# Fitting a nanobody to an anti-anti-sigma factor

The surface this nanobody covers has three parts: an exposed β-strand, a neighbouring patch of helices, and the loop at the start of the chain. They belong to an anti-anti-sigma factor from Actinomycetes. Nothing here is measured in an experiment; both structures and binding effects are computational predictions.

Target sequence: MLQSGGGAGLTLLTTVRDDALVLVTAAGEIDAASVGDFRLVLAQACGVGDKLVVDLSRVRFLSCAGLRALEEASRERPALSVVATGRLVLRAFDVSGVGDAVDVRPRLTEACAFARA

Starting nanobody: EVQVVESGGGLVQPGGSLRLSCAASGFSSSIRITAYGWYRQAPGNQHERVAIIYSSGSTDYPDSVKGRFTISRDNAKNTGYLQMNSLKSEDTAVYYCATYLRAPGEDPVVYWGQGTQVTVSS

Folding the sequences together gives this model.
Amino acid sequence: MLQSGGGAGLTLLTTVRDDALVLVTAAGEIDAASVGDFRLVLAQACGVGDKLVVDLSRVRFLSCAGLRALEEASRERPALSVVATGRLVLRAFDVSGVGDAVDVRPRLTEACAFARA
Amino acid sequence: EVQVVESGGGLVQPGGSLRLSCAASGFSSSIRITAYGWYRQAPGNQHERVAIIYSSGSTDYPDSVKGRFTISRDNAKNTGYLQMNSLKSEDTAVYYCATYLRAPGEDPVVYWGQGTQVTVSS
């Protein structure tokens, strides 16, 4: 089952809100073992709706490949917004420069507002 | 545990037909399937929705398959179907079923199957 991360230490859940906003919620680690599932779920979510929010607030680790997956999704959905609060995850966005291309917000309500605009 | 299983894929000549099935299980009777969606992904391409059917019976199709593909659902069996007629080589892809499951008072959760290969080749 792609939604729950298949034993790779990553749980993924995709929900659809009103006005076709798609929310992907992730928990755990996005690393070499799980990034394939993450990338697939993001690509599928882009097919479901026009507005995409990715909630990483429960993600403890985000690899370079995971950051690339988010950049890829942002090219398909330019209004993509990411919820991130963990220090390691925020540093990953800063160090990689991906935070310049991908909208990052501390709260789900803010990310949803960005994606709807 | 929610399970979504596609079947009915295969190899077919141009102009042929296939019928895909999508069986959903592993959820309580209080949860409703609000929609079935069929998506396809060919190598090097983005995922494309090719059909959706809502609980109301309303359907939507992109122009690329309109008139050739028909989506339907059997609520008693928790199963959705995609009838694909007049198949073209461009229809070659892995086809994924997405089921939209809704608990009372909540937003729908989307569950995908593992996909079924459709190959249209002479």

Residues are numbered sequentially along each chain, without an antibody numbering scheme.

The nanobody's third binding loop, CDR3, runs along the target strand from Leu13 to Arg17. Its framework residues Tyr39, Gln46, His47 and Trp112 meet the helices. Every replacement below is made in the nanobody, and each design is built on and compared with the best design so far.

## The strand pairing and the outlying CDR1

What happens on changing valine 110 to tryptophan?

Prediction: Binding is greatly reduced. In the starting design, Val110 rests against target Thr14 and forms a backbone hydrogen bond with it. With tryptophan, the nanobody cannot be placed reliably, perhaps because the large ring does not fit beside the paired strands.

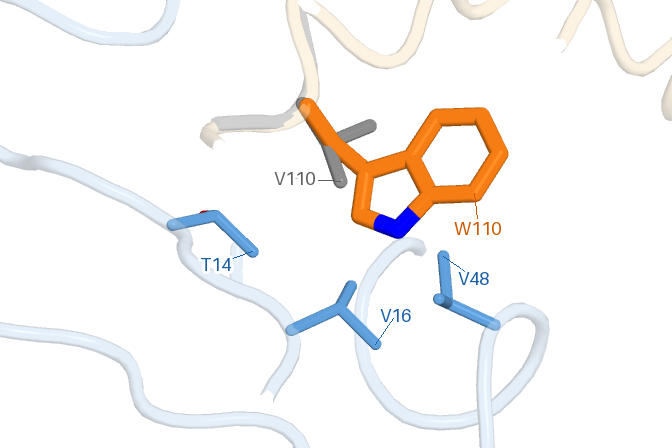
Valine 110 (gray) to tryptophan (orange), overlaid on the earlier pose, with target Thr14, Val16 and Val48 (blue). Here and below, any dashes link polar atoms that lie close in one sampled model; only those that persist from model to model count as bonds in the text.

What about isoleucine 31 to threonine, in CDR1?

Prediction: Binding is essentially unchanged. Neither side chain keeps a contact with the target, and isoleucine stays.

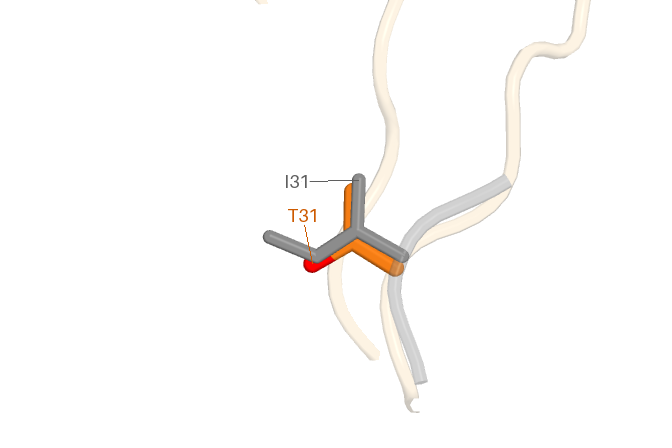
Isoleucine 31 to threonine, with no target residue close enough to draw.

How does valine 110 to threonine fare?

Prediction: This design shows sharply reduced binding. It has no dependable pose in which to check the hydrogen bond to target Thr14. Threonine has nearly valine's shape but trades a methyl for a hydroxyl, which suggests that the site needs a nonpolar group.

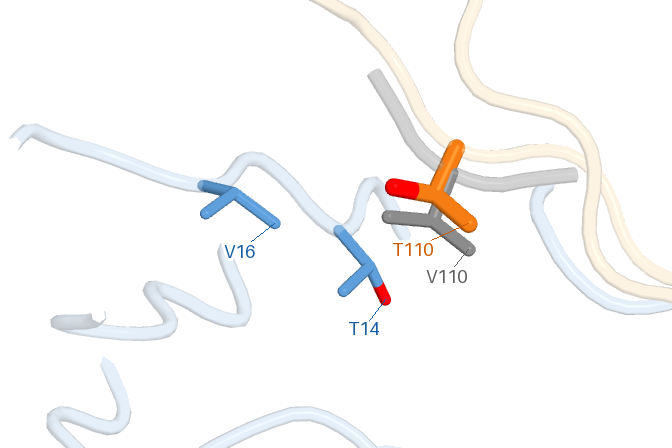
Valine 110 to threonine, overlaid on the earlier pose beside target Thr14 and Val16.

And valine 110 to isoleucine?

Prediction: Binding is improved, and Ile110 is carried forward. It preserves the hydrogen bond and packing with target Thr14 while also reaching target Val16 and Val48. The extra carbon probably fills a hydrophobic gap between strand and helix. The gain comes even though nanobody Gln46 loses its hydrogen bond to target Glu76, and nanobody Tyr100 its contact with target Val48.

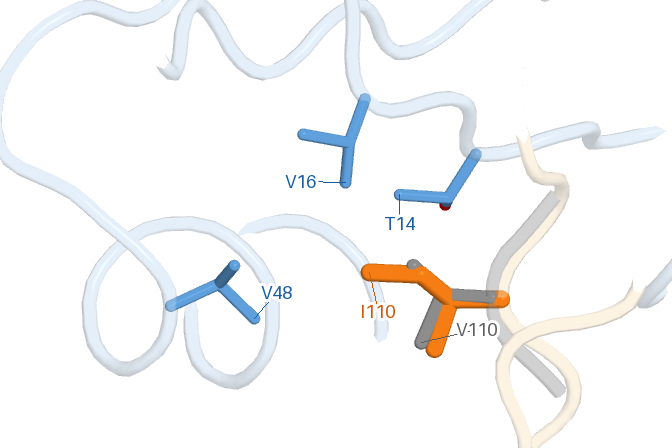
Valine 110 to isoleucine, with target Thr14, Val16 and Val48.

Does serine 30 to threonine make a difference?

Prediction: Binding stays about the same, so serine remains. Neither residue engages the target from this CDR1 position. Elsewhere, nanobody Tyr111 loses contact with target Leu2 at no apparent cost.

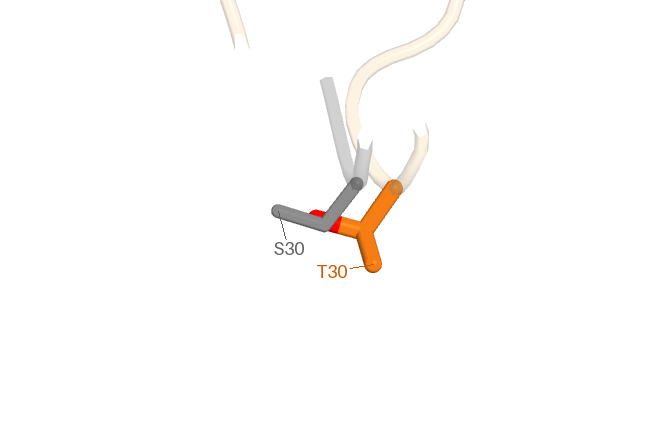
Serine 30 to threonine, with no target residue in drawing range.

## Along CDR3 and out to CDR2

What follows from changing tyrosine 100 to asparagine?

Prediction: Binding is greatly reduced. Tyr100 lies against target Val16 in the best design so far, whereas the asparagine design has no trustworthy placement. A short polar amide is probably a poor substitute for a ring covering a hydrophobic side chain.

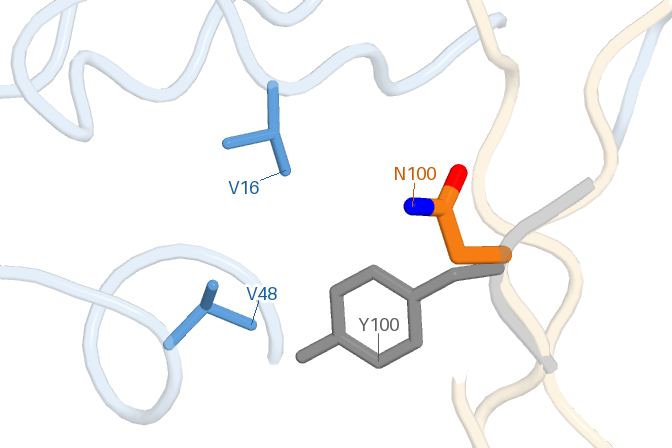
Tyrosine 100 to asparagine, overlaid on the earlier pose near target Val16 and Val48.

What if aspartate 107 to glutamate is paired with tyrosine 111 to aspartate?

Prediction: The pair leaves binding reduced. Glu107 keeps the packing and salt bridge that aspartate makes with target Arg17, but Asp111 gives up tyrosine's contacts with target Leu2 and Ser4. That loss or the added charge could be responsible, though the longer acid at 107 cannot be ruled out.

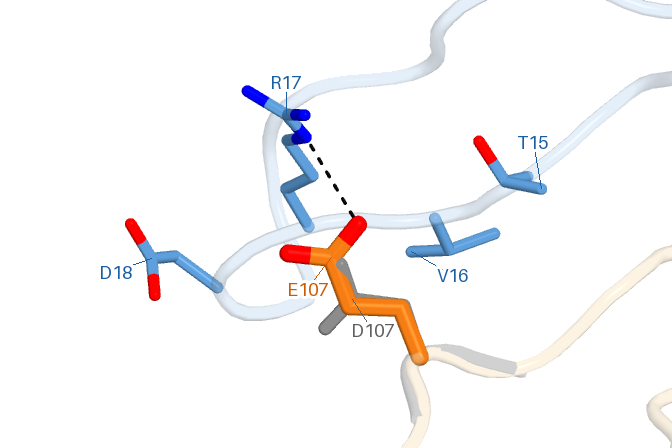
Aspartate 107 to glutamate, with target Thr15, Val16, Arg17 and Asp18.

How does the nanobody respond to arginine 102 to lysine?

Prediction: Binding is improved, making this the best design so far. Neither positively charged residue holds a lasting contact with the target, and nanobody Tyr111 loses its contact with target Leu2. The contacts do not explain the gain.

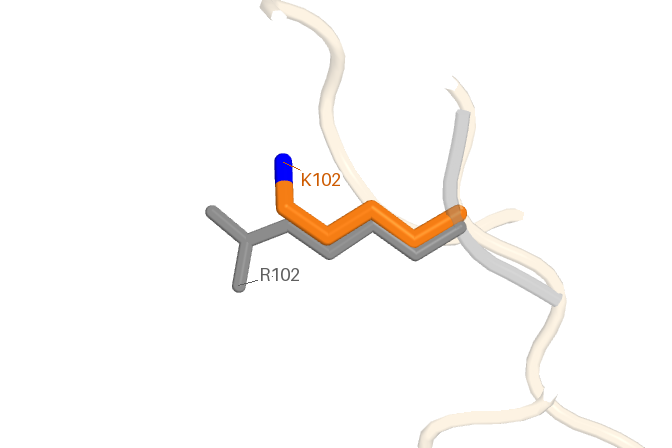
Arginine 102 to lysine, with no target residue near enough to show.

What does aspartate 107 to leucine do?

Prediction: Binding is strongly reduced. Leucine still leans on target Arg17 but, being uncharged, cannot form aspartate's salt bridge. The pairing of opposite charges therefore seems to be what this position contributes.

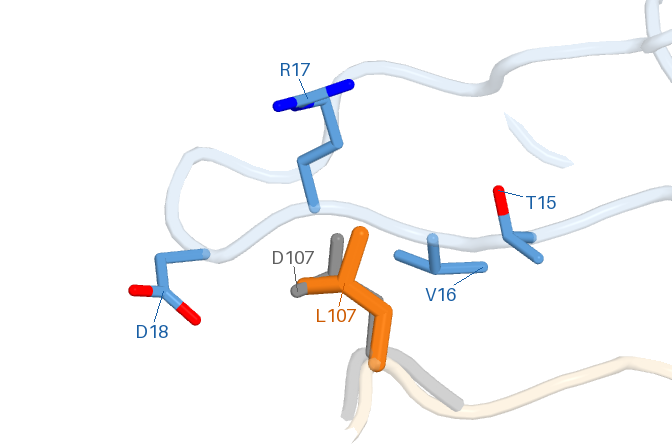
Aspartate 107 to leucine, beside target Arg17 and its neighbours Thr15, Val16 and Asp18.

What comes of combining proline 108 to alanine with isoleucine 110 to threonine?

Prediction: Greatly reduced binding results. Pro108 and Ile110 form backbone hydrogen bonds with target Val16 and Thr14, respectively, and no convincing complex emerges once both are replaced. The earlier Thr110 design makes polarity a suspect, but the two effects cannot be separated here.

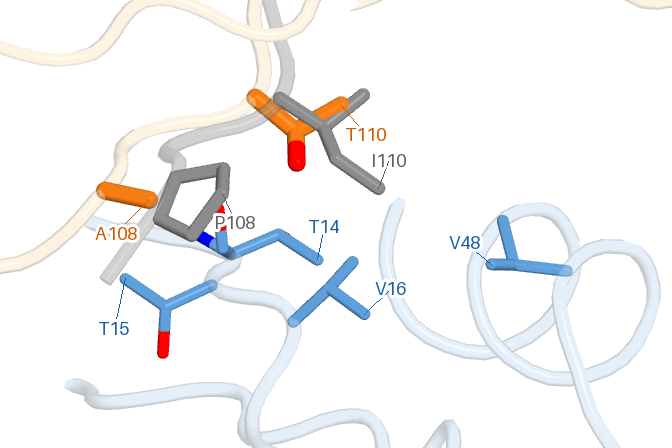
Proline 108 to alanine and isoleucine 110 to threonine, overlaid on the earlier pose with target Thr14, Thr15, Val16 and Val48.

Over in CDR2, what about tyrosine 54 to lysine together with serine 56 to aspartate?

Prediction: Binding is improved, and both replacements are kept. Neither position is in steady contact with the target before or after, so the interface offers no explanation, and neither replacement can take the credit alone.

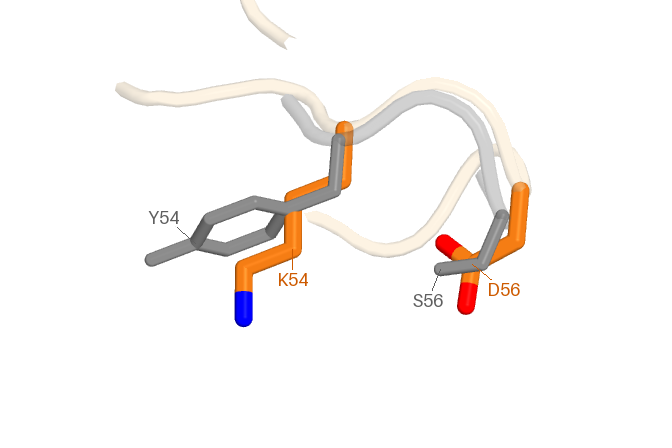
Tyrosine 54 to lysine and serine 56 to aspartate, with no target residue close enough to draw.

## Where the strand meets the target's N-terminal loop

What is the effect of valine 109 to threonine?

Prediction: Binding is about unchanged, and valine stays. Val109 sits against target Leu13 and Thr15. Threonine retains only Leu13, while nanobody Tyr111 regains contact with target Leu2. A hydroxyl appears easier to accommodate here than at 110, plausibly because neighbouring side chains on a strand point to opposite faces.

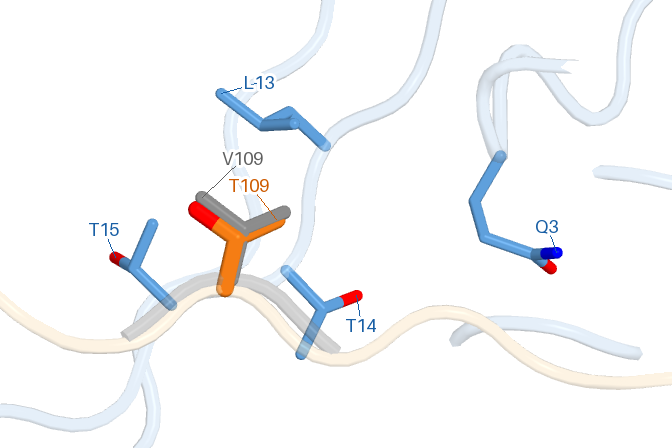
Valine 109 to threonine, with target Gln3, Leu13, Thr14 and Thr15.

How about valine 109 to methionine?

Prediction: This replacement gives reduced binding. Methionine touches target Leu13 and Thr15 just as valine does, so no lost contact accounts for it. A long, flexible side chain may cost more to hold in place.

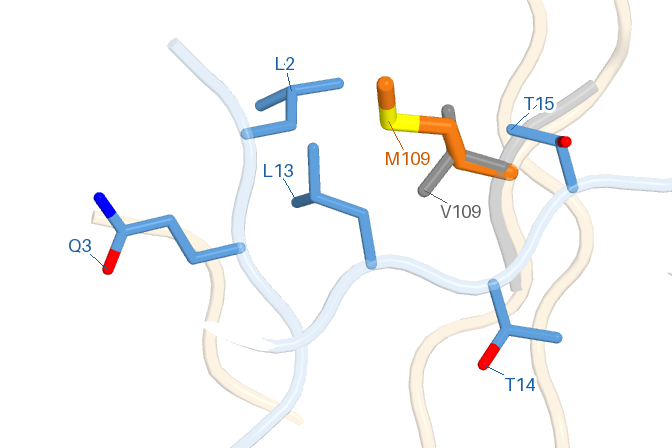
Valine 109 to methionine, with target Leu2, Gln3 and Leu13 through Thr15.

What happens with valine 109 to serine plus tyrosine 111 to phenylalanine?

Prediction: Binding holds roughly steady, and neither replacement is kept. Ser109 only grazes target Leu13 through Thr15, where valine fits more closely. Phe111 settles against target Met1 and Leu2, whereas tyrosine merely brushes that region. A gain at one position may offset a loss at the other.

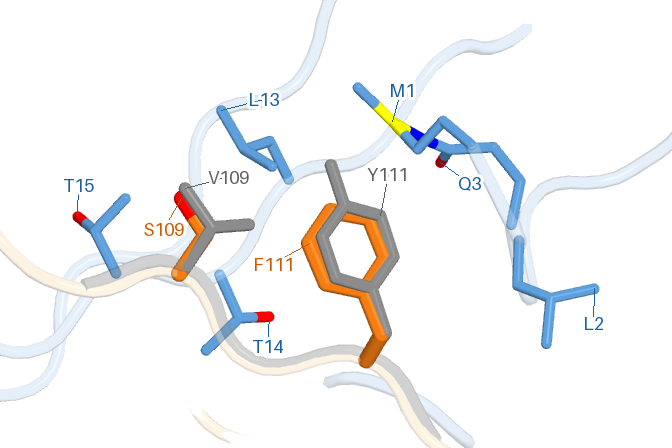
Valine 109 to serine and tyrosine 111 to phenylalanine, with target Met1 through Gln3 and Leu13 through Thr15.

## Around target Val16 and Arg17

Does tyrosine 100 to phenylalanine matter?

Prediction: Binding is effectively unchanged, so tyrosine remains. Phenylalanine keeps the contact with target Val16 and adds target Val48. Taken with the asparagine design, this suggests that the ring matters and its hydroxyl is dispensable.

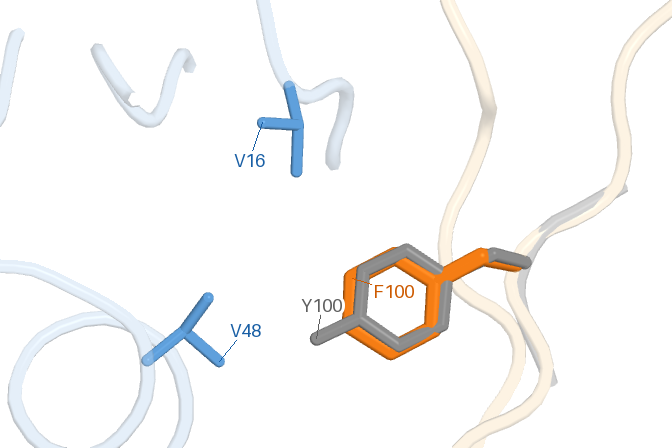
Tyrosine 100 to phenylalanine, with target Val16 and Val48.

How does proline 108 to alanine fare alongside isoleucine 110 to valine?

Prediction: Binding is much reduced. The backbone hydrogen bonds to target Val16 and Thr14 survive, but Val110 falls short of target Val16 and Val48. Valine is already the less favored residue at 110, and losing proline's rigidity may add to the cost, although no design tests that alone.

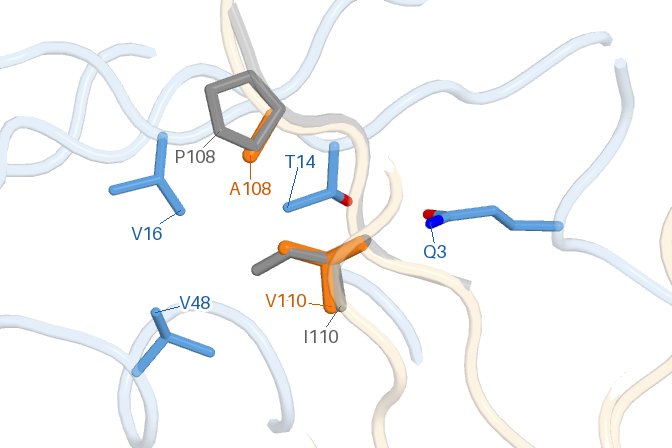
Proline 108 to alanine and isoleucine 110 to valine, with target Gln3, Thr14, Val16 and Val48.

What about aspartate 107 to isoleucine with proline 108 to tyrosine?

Prediction: Together they leave binding greatly reduced. Ile107 contacts target Thr15 and Arg17 but loses the salt bridge, while Tyr108 keeps the backbone hydrogen bond to target Val16. The missing charge is a likely cause, as in the leucine design, though replacing proline may contribute.

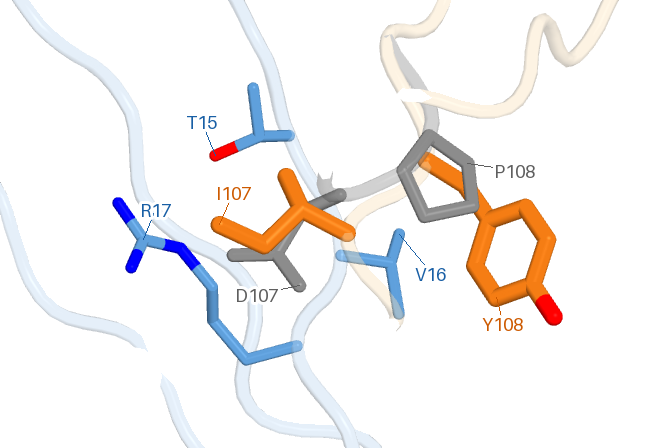
Aspartate 107 to isoleucine and proline 108 to tyrosine, with target Thr15, Val16 and Arg17.

## The whole interface

The best design overall carries valine 110 to isoleucine, arginine 102 to lysine, tyrosine 54 to lysine and serine 56 to aspartate. Its predicted binding is greatly improved over the start, and its interface is modelled with confidence.

Final nanobody: EVQVVESGGGLVQPGGSLRLSCAASGFSSSIRITAYGWYRQAPGNQHERVAIIKSDGSTDYPDSVKGRFTISRDNAKNTGYLQMNSLKSEDTAVYYCATYLKAPGEDPVIYWGQGTQVTVSS

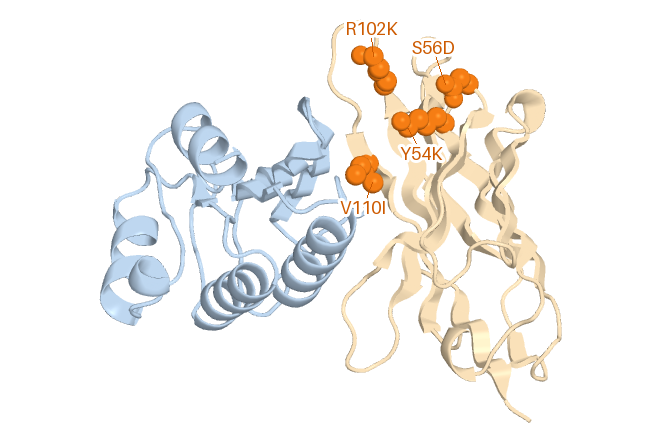
The final complex, with the target in pale blue, the nanobody in pale orange and the replaced side chains as orange spheres.

Against this target, the predictions favor a CDR3 whose backbone pairs with the exposed strand through positions 108 and 110, with proline retained at 108. Three nanobody side chains stand out: isoleucine at 110, reaching target Val16 and Val48; an aromatic ring at 100, covering target Val16; and aspartate at 107, bridging to target Arg17. Framework Tyr39, Gln46, His47 and Trp112 cover the helices, though their preferences are untested.

Nanobody position 109 accepts valine or threonine. Lys102 and the Lys54–Asp56 pair are also favored, for reasons the contacts do not reveal. The predictions argue against a very bulky or polar residue at 110, a small polar one at 100, methionine at 109, and a hydrophobic substitute for the acid at 107.